# Design review: a minibinder against a Bacteroidales lipocalin-like protein

The target was a lipocalin-like domain-containing protein from Bacteroidales, possibly one domain of it, and the binder was an 83-residue miniprotein.

Target sequence: MRKIYQNYLIVLLTFTFLLSSCSSDDGISTKSIEGHWIYVDTKAEVYMTDPSLQVIVKDYIENRYRSYQVSYEFKNDKTYYYYLNYAEPIKGIYKMIDKDFSKMDDQRGVRNVVRESNSIFVISDMKEEVVRELNIDENKIIKATATDSFERGLHSN

Starting design: DEAARVAILAALRSMKRAGRGRRVRYDGEVVPLEDAISRIERLVEELREAGADLEEVARRVEEASRREGLSAEEFVRILEEAR

Backbone model:
Amino acid sequence: MRKIYQNYLIVLLTFTFLLSSCSSDDGISTKSIEGHWIYVDTKAEVYMTDPSLQVIVKDYIENRYRSYQVSYEFKNDKTYYYYLNYAEPIKGIYKMIDKDFSKMDDQRGVRNVVRESNSIFVISDMKEEVVRELNIDENKIIKATATDSFERGLHSN
Amino acid sequence: DEAARVAILAALRSMKRAGRGRRVRYDGEVVPLEDAISRIERLVEELREAGADLEEVARRVEEASRREGLSAEEFVRILEEAR
């Protein structure tokens, strides 16, 4: 019957697709992000309904790590650690979306990671923090994002 | 007025993050940072109730923060001079 013939074709196509999907060498290695990354600086993008708040909130976000030692350590088991000075690190999990794009998830929420050249950029939505920490109504915040830049630490450190 | 309030609060939050678990010099004493922050919060409330020039306080706080980072002792000095 044509259904039996179609079933064999579907199984064959599915099997071929699965073999291609199961090729770990065609998949996304964690090598591009593995290791220790040292904080450099933050750039914020902030748009407020009130322009007088915009500079203040932007400066707050961009300077929130001033005088801190901030770093990330990504491991080959898809876990990472976030270090803030000598406090107990926060552990999370990450997923490679492509060679240069990852998502991180920990108790602070989900963040995007972009690899570019010798750096990674950790992109955070800052709205909830701005509302909570600065006591600003959420409806006054059009956009509040932080892009934290990190450079790879030396292996001999 | 809202911008001034937010600027003062931002400086206070930055101080709290920088000094978590630290002891700081405040009014000639070495105290836990949390104690100094409580005193600063009370002074800010007093200035608000008194109708002080919070815009001038905010300007001084932001300038001190850029220069060397704002210490608890300097924060208190700015607030007391605004009384």
């Amino acid at each position: 019957m044509r259904k039996i013939y179609q079933n064999y074709l579907i199984v064959l196509l599915t099997f071929t697709f699965l073999l291609s999907s199961c090729s770990s060498d065609d998949g996304i290695s964690t090598k591009s992000i593995e290791g220790h990354w040292i904080y450099v600086d933050t750039k914020a993008e902030v748009y407020m309904t009130d322009p007088s708040l915009q500079v203040i909130v932007k400066d707050y976000i961009e300077n929130r790590y001033r005088s801190y030692q901030v770093s990330y350590e990504f491991k080959n088991d898809k876990t990472y650690y976030y270090y803030l000075n000598y406090a107990e690190p926060i552990k999370g999990i990450y997923k490679m979306i492509d060679k240069d794009f990852s998502k991180m998830d920990d108790q602070r929420g989900v963040r995007n990671v972009v690899r570019e050249s010798n750096s990674i950029f950790v992109i955070s939505d800052m709205k909830e923090e701005v509302v909570r920490e600065l006591n600003i109504d959420e409806n006054k915040i059009i956009k509040a994002t932080a892009t934290d830049s990190f450079e790879r630490g030396l292996h001999s450190n | 007025d809202e911008a001034a309030r937010v600027a003062i609060l931002a400086a206070l939050r930055s101080m709290k993050r920088a000094g978590r678990g630290r002891r700081v010099r405040y009014d000639g004493e070495v105290v836990p940072l949390e104690d100094a922050i409580s005193r600063i919060e009370r002074l800010v409330e007093e200035l608000r109730e008194a109708g002080a020039d919070l815009e001038e306080v905010a300007r001084r706080v932001e300038e001190a923060s850029r220069r060397e980072g704002l210490s608890a002792e300097e924060f208190v000095r700015i607030l007391e001079e605004a009384r």

The binder's first helix lay across a largely helical site. Binder Val6, Ala7, Leu9 and Ala10 covered a hydrophobic patch formed by target Leu53, Ile56, Tyr60, Leu134 and Ile136. Around it, binder Glu2 paired with target Lys140, binder Arg13 paired with target Glu133, and binder Arg5 hydrogen-bonded to the backbone of target Asn135. Beyond the helix, binder Arg17 and Ala18 made backbone hydrogen bonds to Tyr68, in a target loop.

All structures and binding outcomes here were computed, and none was measured. Each variant was made from and compared with the working design, the best one up to that point.

## Ala3 to Met and Leu9 to Ile

Mutating Ala3 to Met and Leu9 to Ile was a predicted setback, and neither was kept. Binder Ala3 had only grazed target Ser52, Leu53 and Ile56, while Leu9 had rested on target Leu134. The variant could not be placed reliably on the target. Methionine may have crowded the site, or isoleucine, which branches nearer the backbone, may have fitted less well than leucine.

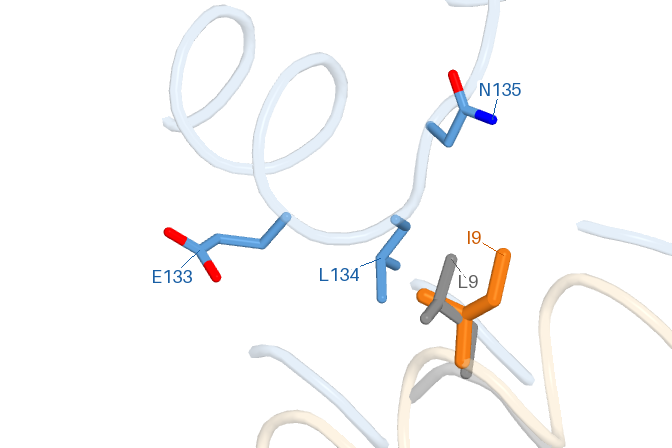
Binder Leu9 to Ile near target Glu133, Leu134 and Asn135, with the old side chain gray, the new one orange and target residues blue. Dashes in these pictures mark polar contacts in a single prediction; the text follows the consensus of the predictions, so the two can differ.

## Ala18 to Gly and Gly69 to Asp

Predicted binding improved after Ala18 to Gly and Gly69 to Asp, and both entered the working design. Binder residue 18 lost its backbone hydrogen bond to target Tyr68 and now only brushed it, while residue 69 had no consistent contact before or after. The contacts therefore did not explain the gain. Both mutations lay in loops, where adding or removing glycine could have changed the preferred backbone shape.

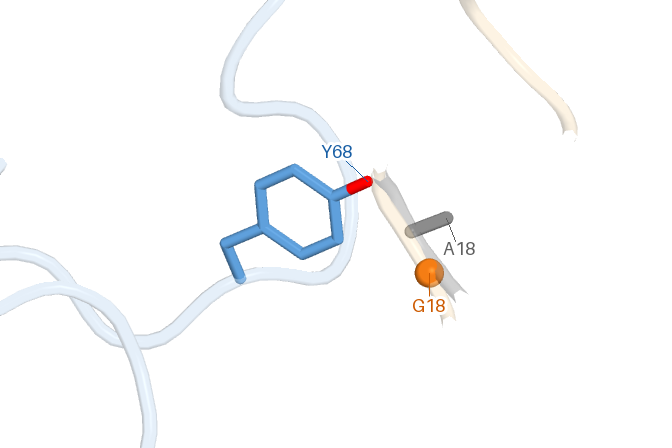
Binder Ala18 to Gly beside target Tyr68.

## Val6 to Trp

Val6 to Trp was modelled as strongly unfavorable, so valine stayed. It had nestled among target Leu53, Leu134 and Ile136, and with tryptophan no dependable complex emerged. The large indole ring probably could not fit a space that suited a compact hydrophobic side chain.

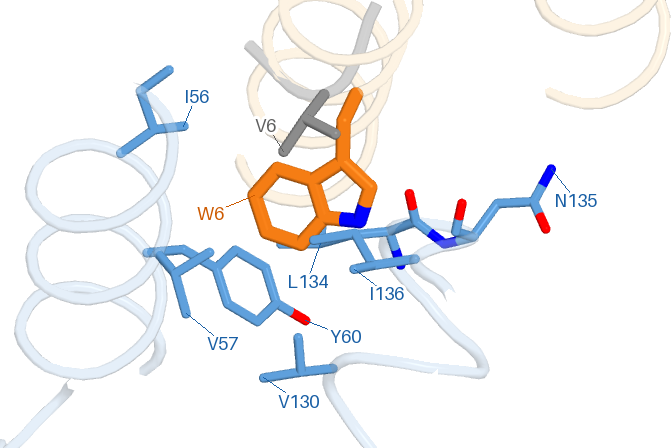
Binder Val6 to Trp, overlaid on the earlier pose, near target Ile56, Tyr60, Leu134 and Ile136.

## Gly18 to Ser

With Gly18 mutated to Ser, the binder fell far short of the working design in the predictions, and glycine was retained. Its slight contact with target Tyr68 gave way to an uncertain binding mode. Alanine had been accommodated here in the starting design, so a side chain was not ruled out as such. Serine's hydroxyl or its backbone preferences may have disturbed the loop.

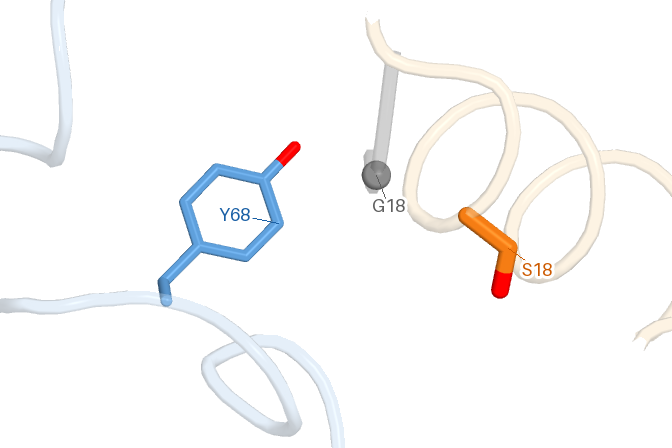
Binder Gly18 to Ser beside target Tyr68.

## Arg5 to Lys and Glu68 to Ile

Carrying Arg5 to Lys and Glu68 to Ile, the variant was expected to bind far more weakly and was dropped. Binder Arg5 had hydrogen-bonded to the backbone of target Asn135, whereas Glu68 had no regular partner. The new complex was too uncertain to read. Lysine keeps the charge but lacks arginine's reach and broad hydrogen-bonding group, a plausible cause, although the hydrophobic loop mutation could also have mattered.

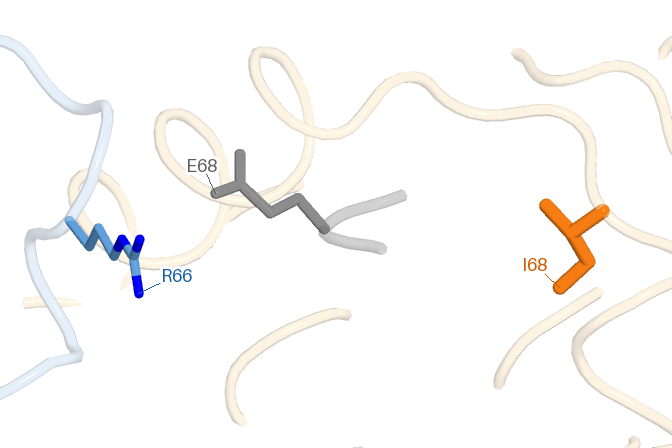
Binder Glu68 to Ile, overlaid on the earlier pose, near target Arg66.

## Ser14 to Gln and Arg67 to Glu

As for Ser14 to Gln with Arg67 to Glu, the design ended up with better predicted binding, and both were carried forward. Binder Gln14 reached target Asn63, where serine had made no lasting contact. Binder Glu67 only skimmed target Arg66, but its neighbors engaged: the binder's own Arg66 made a backbone hydrogen bond to target Arg66, and binder Asp69 gained a salt bridge to that residue and a hydrogen bond to target Ser67. Reversing the charge may have let this loop approach the target's arginine, though neither mutation was tested alone.

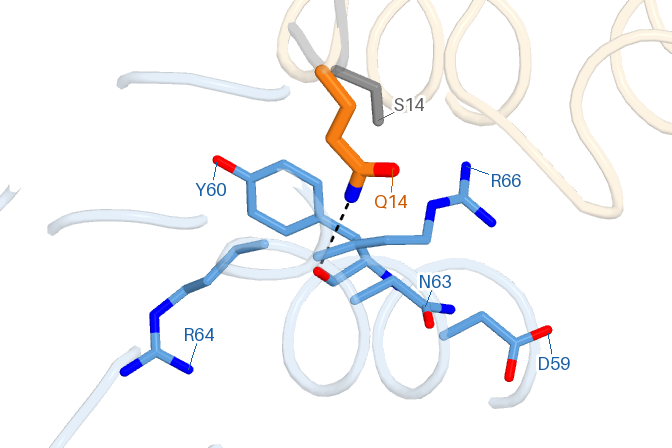
Binder Ser14 to Gln among target Asp59, Tyr60, Asn63, Arg64 and Arg66.

## Gln14 to Lys and Glu62 to Val

Gln14 to Lys with Glu62 to Val was a computed improvement and became the working design. Binder Lys14 formed a salt bridge with target Asp59 and lay against target Tyr60, Asn63 and Arg64, despite the nearby positive charge of target Arg66. Binder residue 62 had no steady contact in either form. Lysine's long stem and charged tip offered the more visible explanation, but an indirect contribution from valine remained possible.

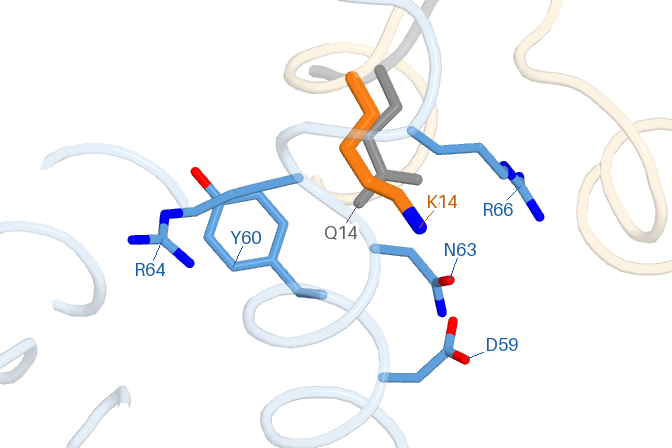
Binder Gln14 to Lys among target Asp59, Tyr60, Asn63, Arg64 and Arg66.

## Lys14 to Gln and Glu81 to Arg

Modelled binding remained comparable after Lys14 to Gln and Glu81 to Arg, leaving the working design unchanged. Glutamine gave up the salt bridge to target Asp59, but still touched target Tyr60 and Asn63 and hydrogen-bonded to the Tyr60 backbone. Binder residue 81 stayed out of regular contact. The salt bridge thus appeared replaceable, unless Arg81 compensated indirectly.

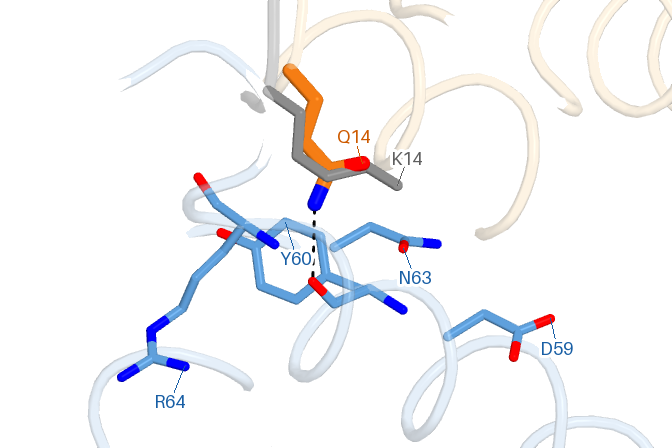
Binder Lys14 to Gln near target Asp59, Tyr60, Asn63 and Arg64.

## Lys14 to Gln and Glu45 to Ala

Lys14 to Gln with Glu45 to Ala was predicted to be highly unfavorable and was discarded. This time binder Gln14 left lysine's partners and hydrogen-bonded to the backbone of target Arg66. Binder Ser65 lost its backbone hydrogen bond to that arginine and binder Asp69 lost its salt bridge, although binder Arg17 gained one with target Glu129. Since glutamine had just been tolerated, suspicion fell on Ala45 or the combination. Position 45, in the binder's second helix, had no stable target contact, so any effect was presumably indirect.

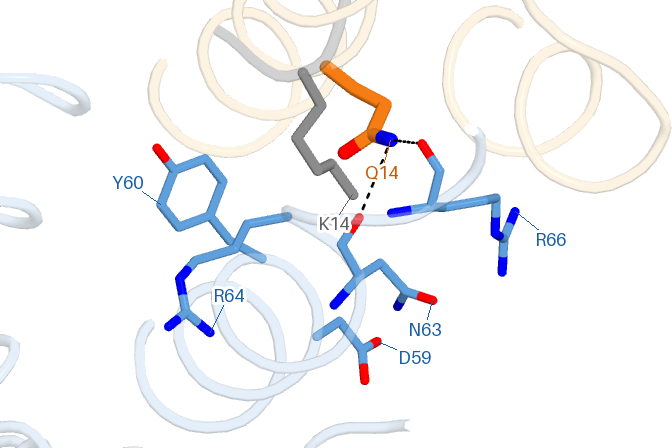
Binder Lys14 to Gln near target Asp59, Tyr60, Asn63, Arg64 and Arg66.

## Glu67 to Arg and Glu68 to Gly

With Glu67 to Arg and Glu68 to Gly, the binder was computed to perform like the working design, which stayed in place. The glutamates' faint contacts with target Arg66 disappeared. Binder Lys14 moved away from target Asp59, Tyr60 and Arg66 and engaged target Tyr68 and the Asn63 backbone. This suggested that neither a negative charge at binder position 67 nor the Lys14 salt bridge was essential.

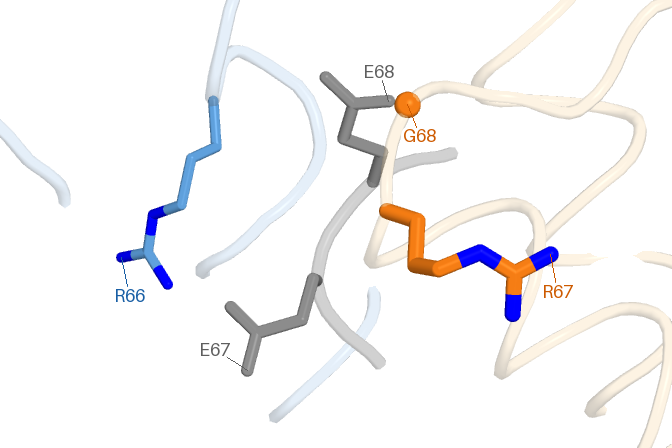
Binder Glu67 to Arg and Glu68 to Gly near target Arg66.

## Glu2 to Asn and Met15 to Ala

Carrying Glu2 to Asn and Met15 to Ala, the variant was predicted to be a much weaker binder and was set aside. Binder Glu2 had leaned on target Leu53 and paired with target Lys140, despite the nearby target Asp50. Binder Met15 had made a backbone hydrogen bond to target Tyr68. No trustworthy placement remained. Asparagine cannot form the salt bridge, and removing methionine's bulk may have loosened the loop, so either could have been responsible.

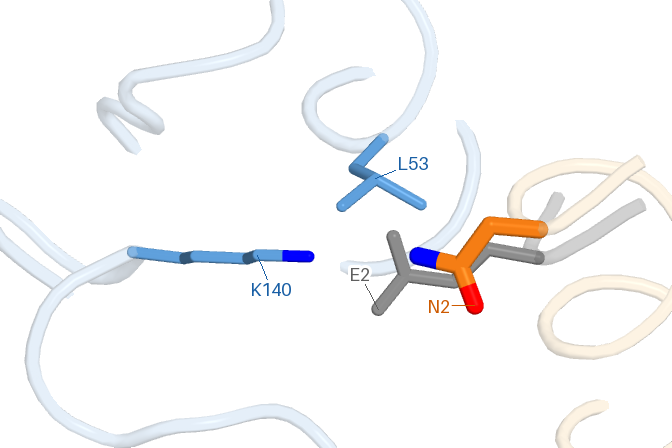
Binder Glu2 to Asn near target Leu53 and Lys140.

## Arg17 to Pro

As for Arg17 to Pro, the binder came out binding better in the model, and proline was adopted. Arginine had rested against target Tyr68, whereas proline met both target Ser67 and Tyr68, and binder Arg22 gained contact with target Ala87. Proline's ring restricts the backbone and may have held the loop in a shape that matched this surface.

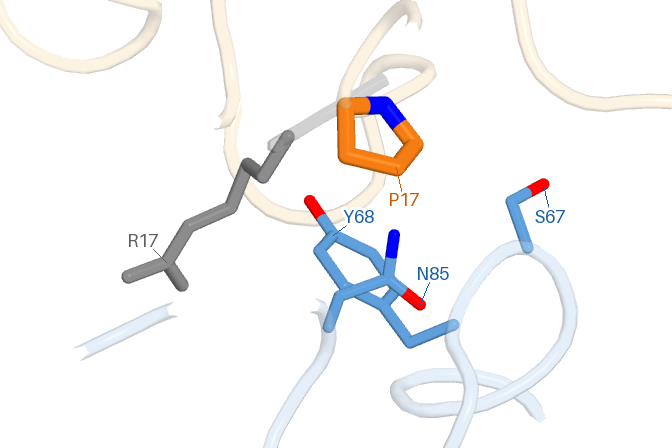
Binder Arg17 to Pro near target Ser67, Tyr68 and Asn85.

## Asp69 to Glu

Asp69 to Glu was a large predicted setback, so aspartate stayed. It had formed a salt bridge with target Arg66 and sat against target Ser67 with a hydrogen bond. Glutamate held none of these contacts. Binder Met15 also lost its hydrogen bond to target Tyr68, Pro17 its packing there, and Arg22 its contact with target Ala87. With charge unchanged, the extra methylene probably upset a geometry on which both binder loops relied.

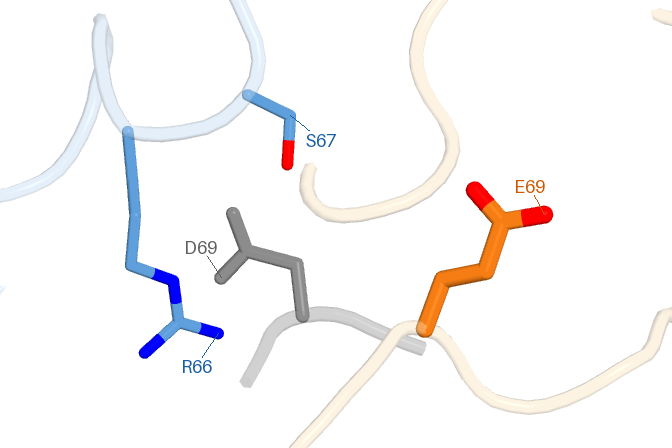
Binder Asp69 to Glu near target Arg66 and Ser67.

## Ala10 to Ser and Arg13 to Tyr

Computed binding deteriorated sharply after Ala10 to Ser and Arg13 to Tyr, and neither was retained. Both original residues had pressed against target Tyr60, and Arg13 had also held target Glu133 through a salt bridge and a hydrogen bond to its backbone. The variant's position on the target was unresolved. Tyrosine lacks the charge, and serine added polarity at a hydrophobic contact, so both were plausible causes.

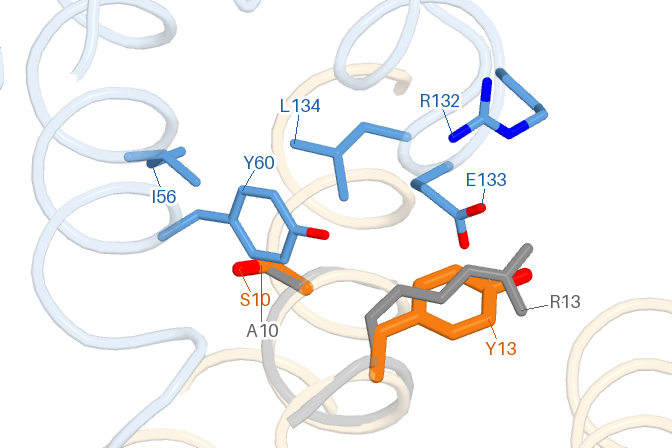
Binder Arg13 to Tyr and Ala10 to Ser, overlaid on the earlier pose, near target Ile56, Tyr60, Glu133 and Leu134.

## Arg5 to Ser and Arg66 to Gln

Mutating binder Arg5 to Ser and Arg66 to Gln was very unfavorable in the prediction, and both arginines stayed. Serine lost the hydrogen bonds that Arg5 had made to the backbone of target Leu134 and Asn135, while binder Gln66 preserved the backbone bond to target Arg66. Packing also lapsed between binder Glu2 and target Leu53, and between binder Asp69 and target Ser67. Shortening residue 5 was the likelier cause, though it was not isolated.

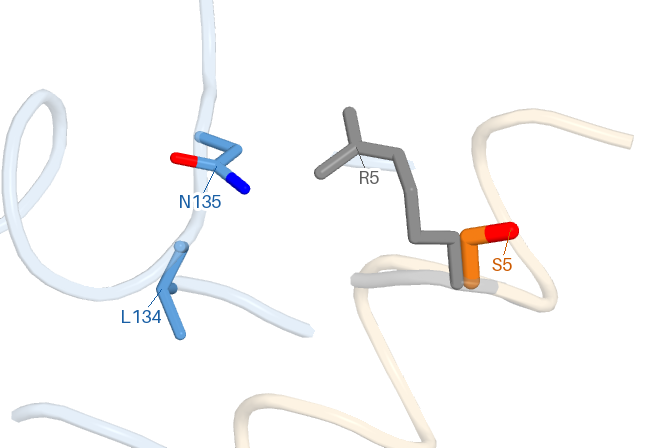
Binder Arg5 to Ser near target Leu134 and Asn135.

## Arg13 to Phe and Lys16 to Tyr

With Arg13 to Phe and Lys16 to Tyr, the binder was predicted to underperform the working design by a wide margin and was not kept. No reliable bound arrangement was found. Binder Lys16 had scarcely met target Ser67, whereas Arg13 had engaged target Tyr60 and Glu133. Phenylalanine might pack against tyrosine but cannot supply the polar bonds to glutamate. That loss probably mattered, although binder Tyr16 may have contributed.

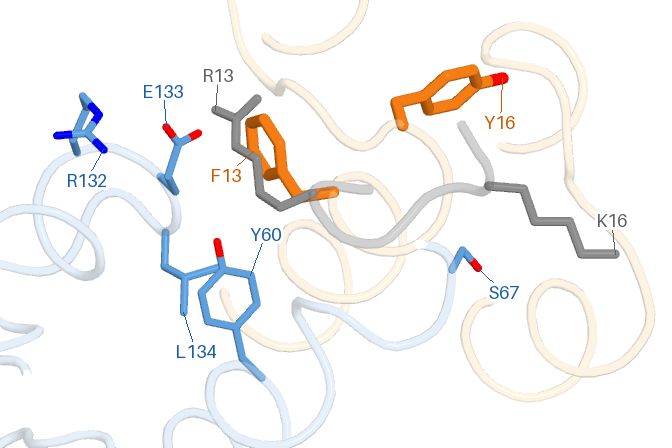
Binder Arg13 to Phe and Lys16 to Tyr, overlaid on the earlier pose, near target Tyr60, Ser67 and Glu133.

## The resulting design

The best design overall was the one reached with Arg17 to Pro, and its predicted binding was far better than at the start, with a confidently modelled interface. It also carried Ser14 to Lys, Ala18 to Gly, Glu62 to Val, Arg67 to Glu and Gly69 to Asp.

Final design: DEAARVAILAALRKMKPGGRGRRVRYDGEVVPLEDAISRIERLVEELREAGADLEEVARRVVEASREEDLSAEEFVRILEEAR

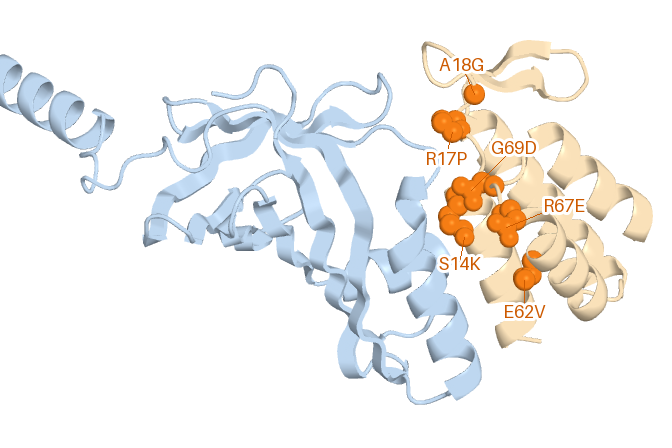
The final complex, with the target pale blue, the binder pale orange and side chains that differ from the start as orange spheres.

## What the predictions favored

The predictions favored a first helix with small or medium hydrophobic side chains at positions 6, 7, 9 and 10, covering the patch around target Leu53, Tyr60 and Leu134. Charged residues framed it: binder Glu2 for target Lys140, Arg5 for the target backbone at Leu134 and Asn135, and Arg13 for target Glu133. Of these, only Val6 was mutated alone, and Ala7 was never varied. Binder position 14 accommodated lysine or, depending on the accompanying mutation, glutamine.

Two binder loops held the target stretch from Arg66 to Tyr68, and single mutations there supported proline at 17, glycine over serine at 18 and the short acidic side chain of aspartate at 69. Binder positions 67 and 68 tolerated losing their negative charges together. The clearest things to avoid were tryptophan at 6, serine at 18 and glutamate at 69, followed, on the evidence of paired mutations, by aromatic residues at 13 and shorter replacements for Arg5.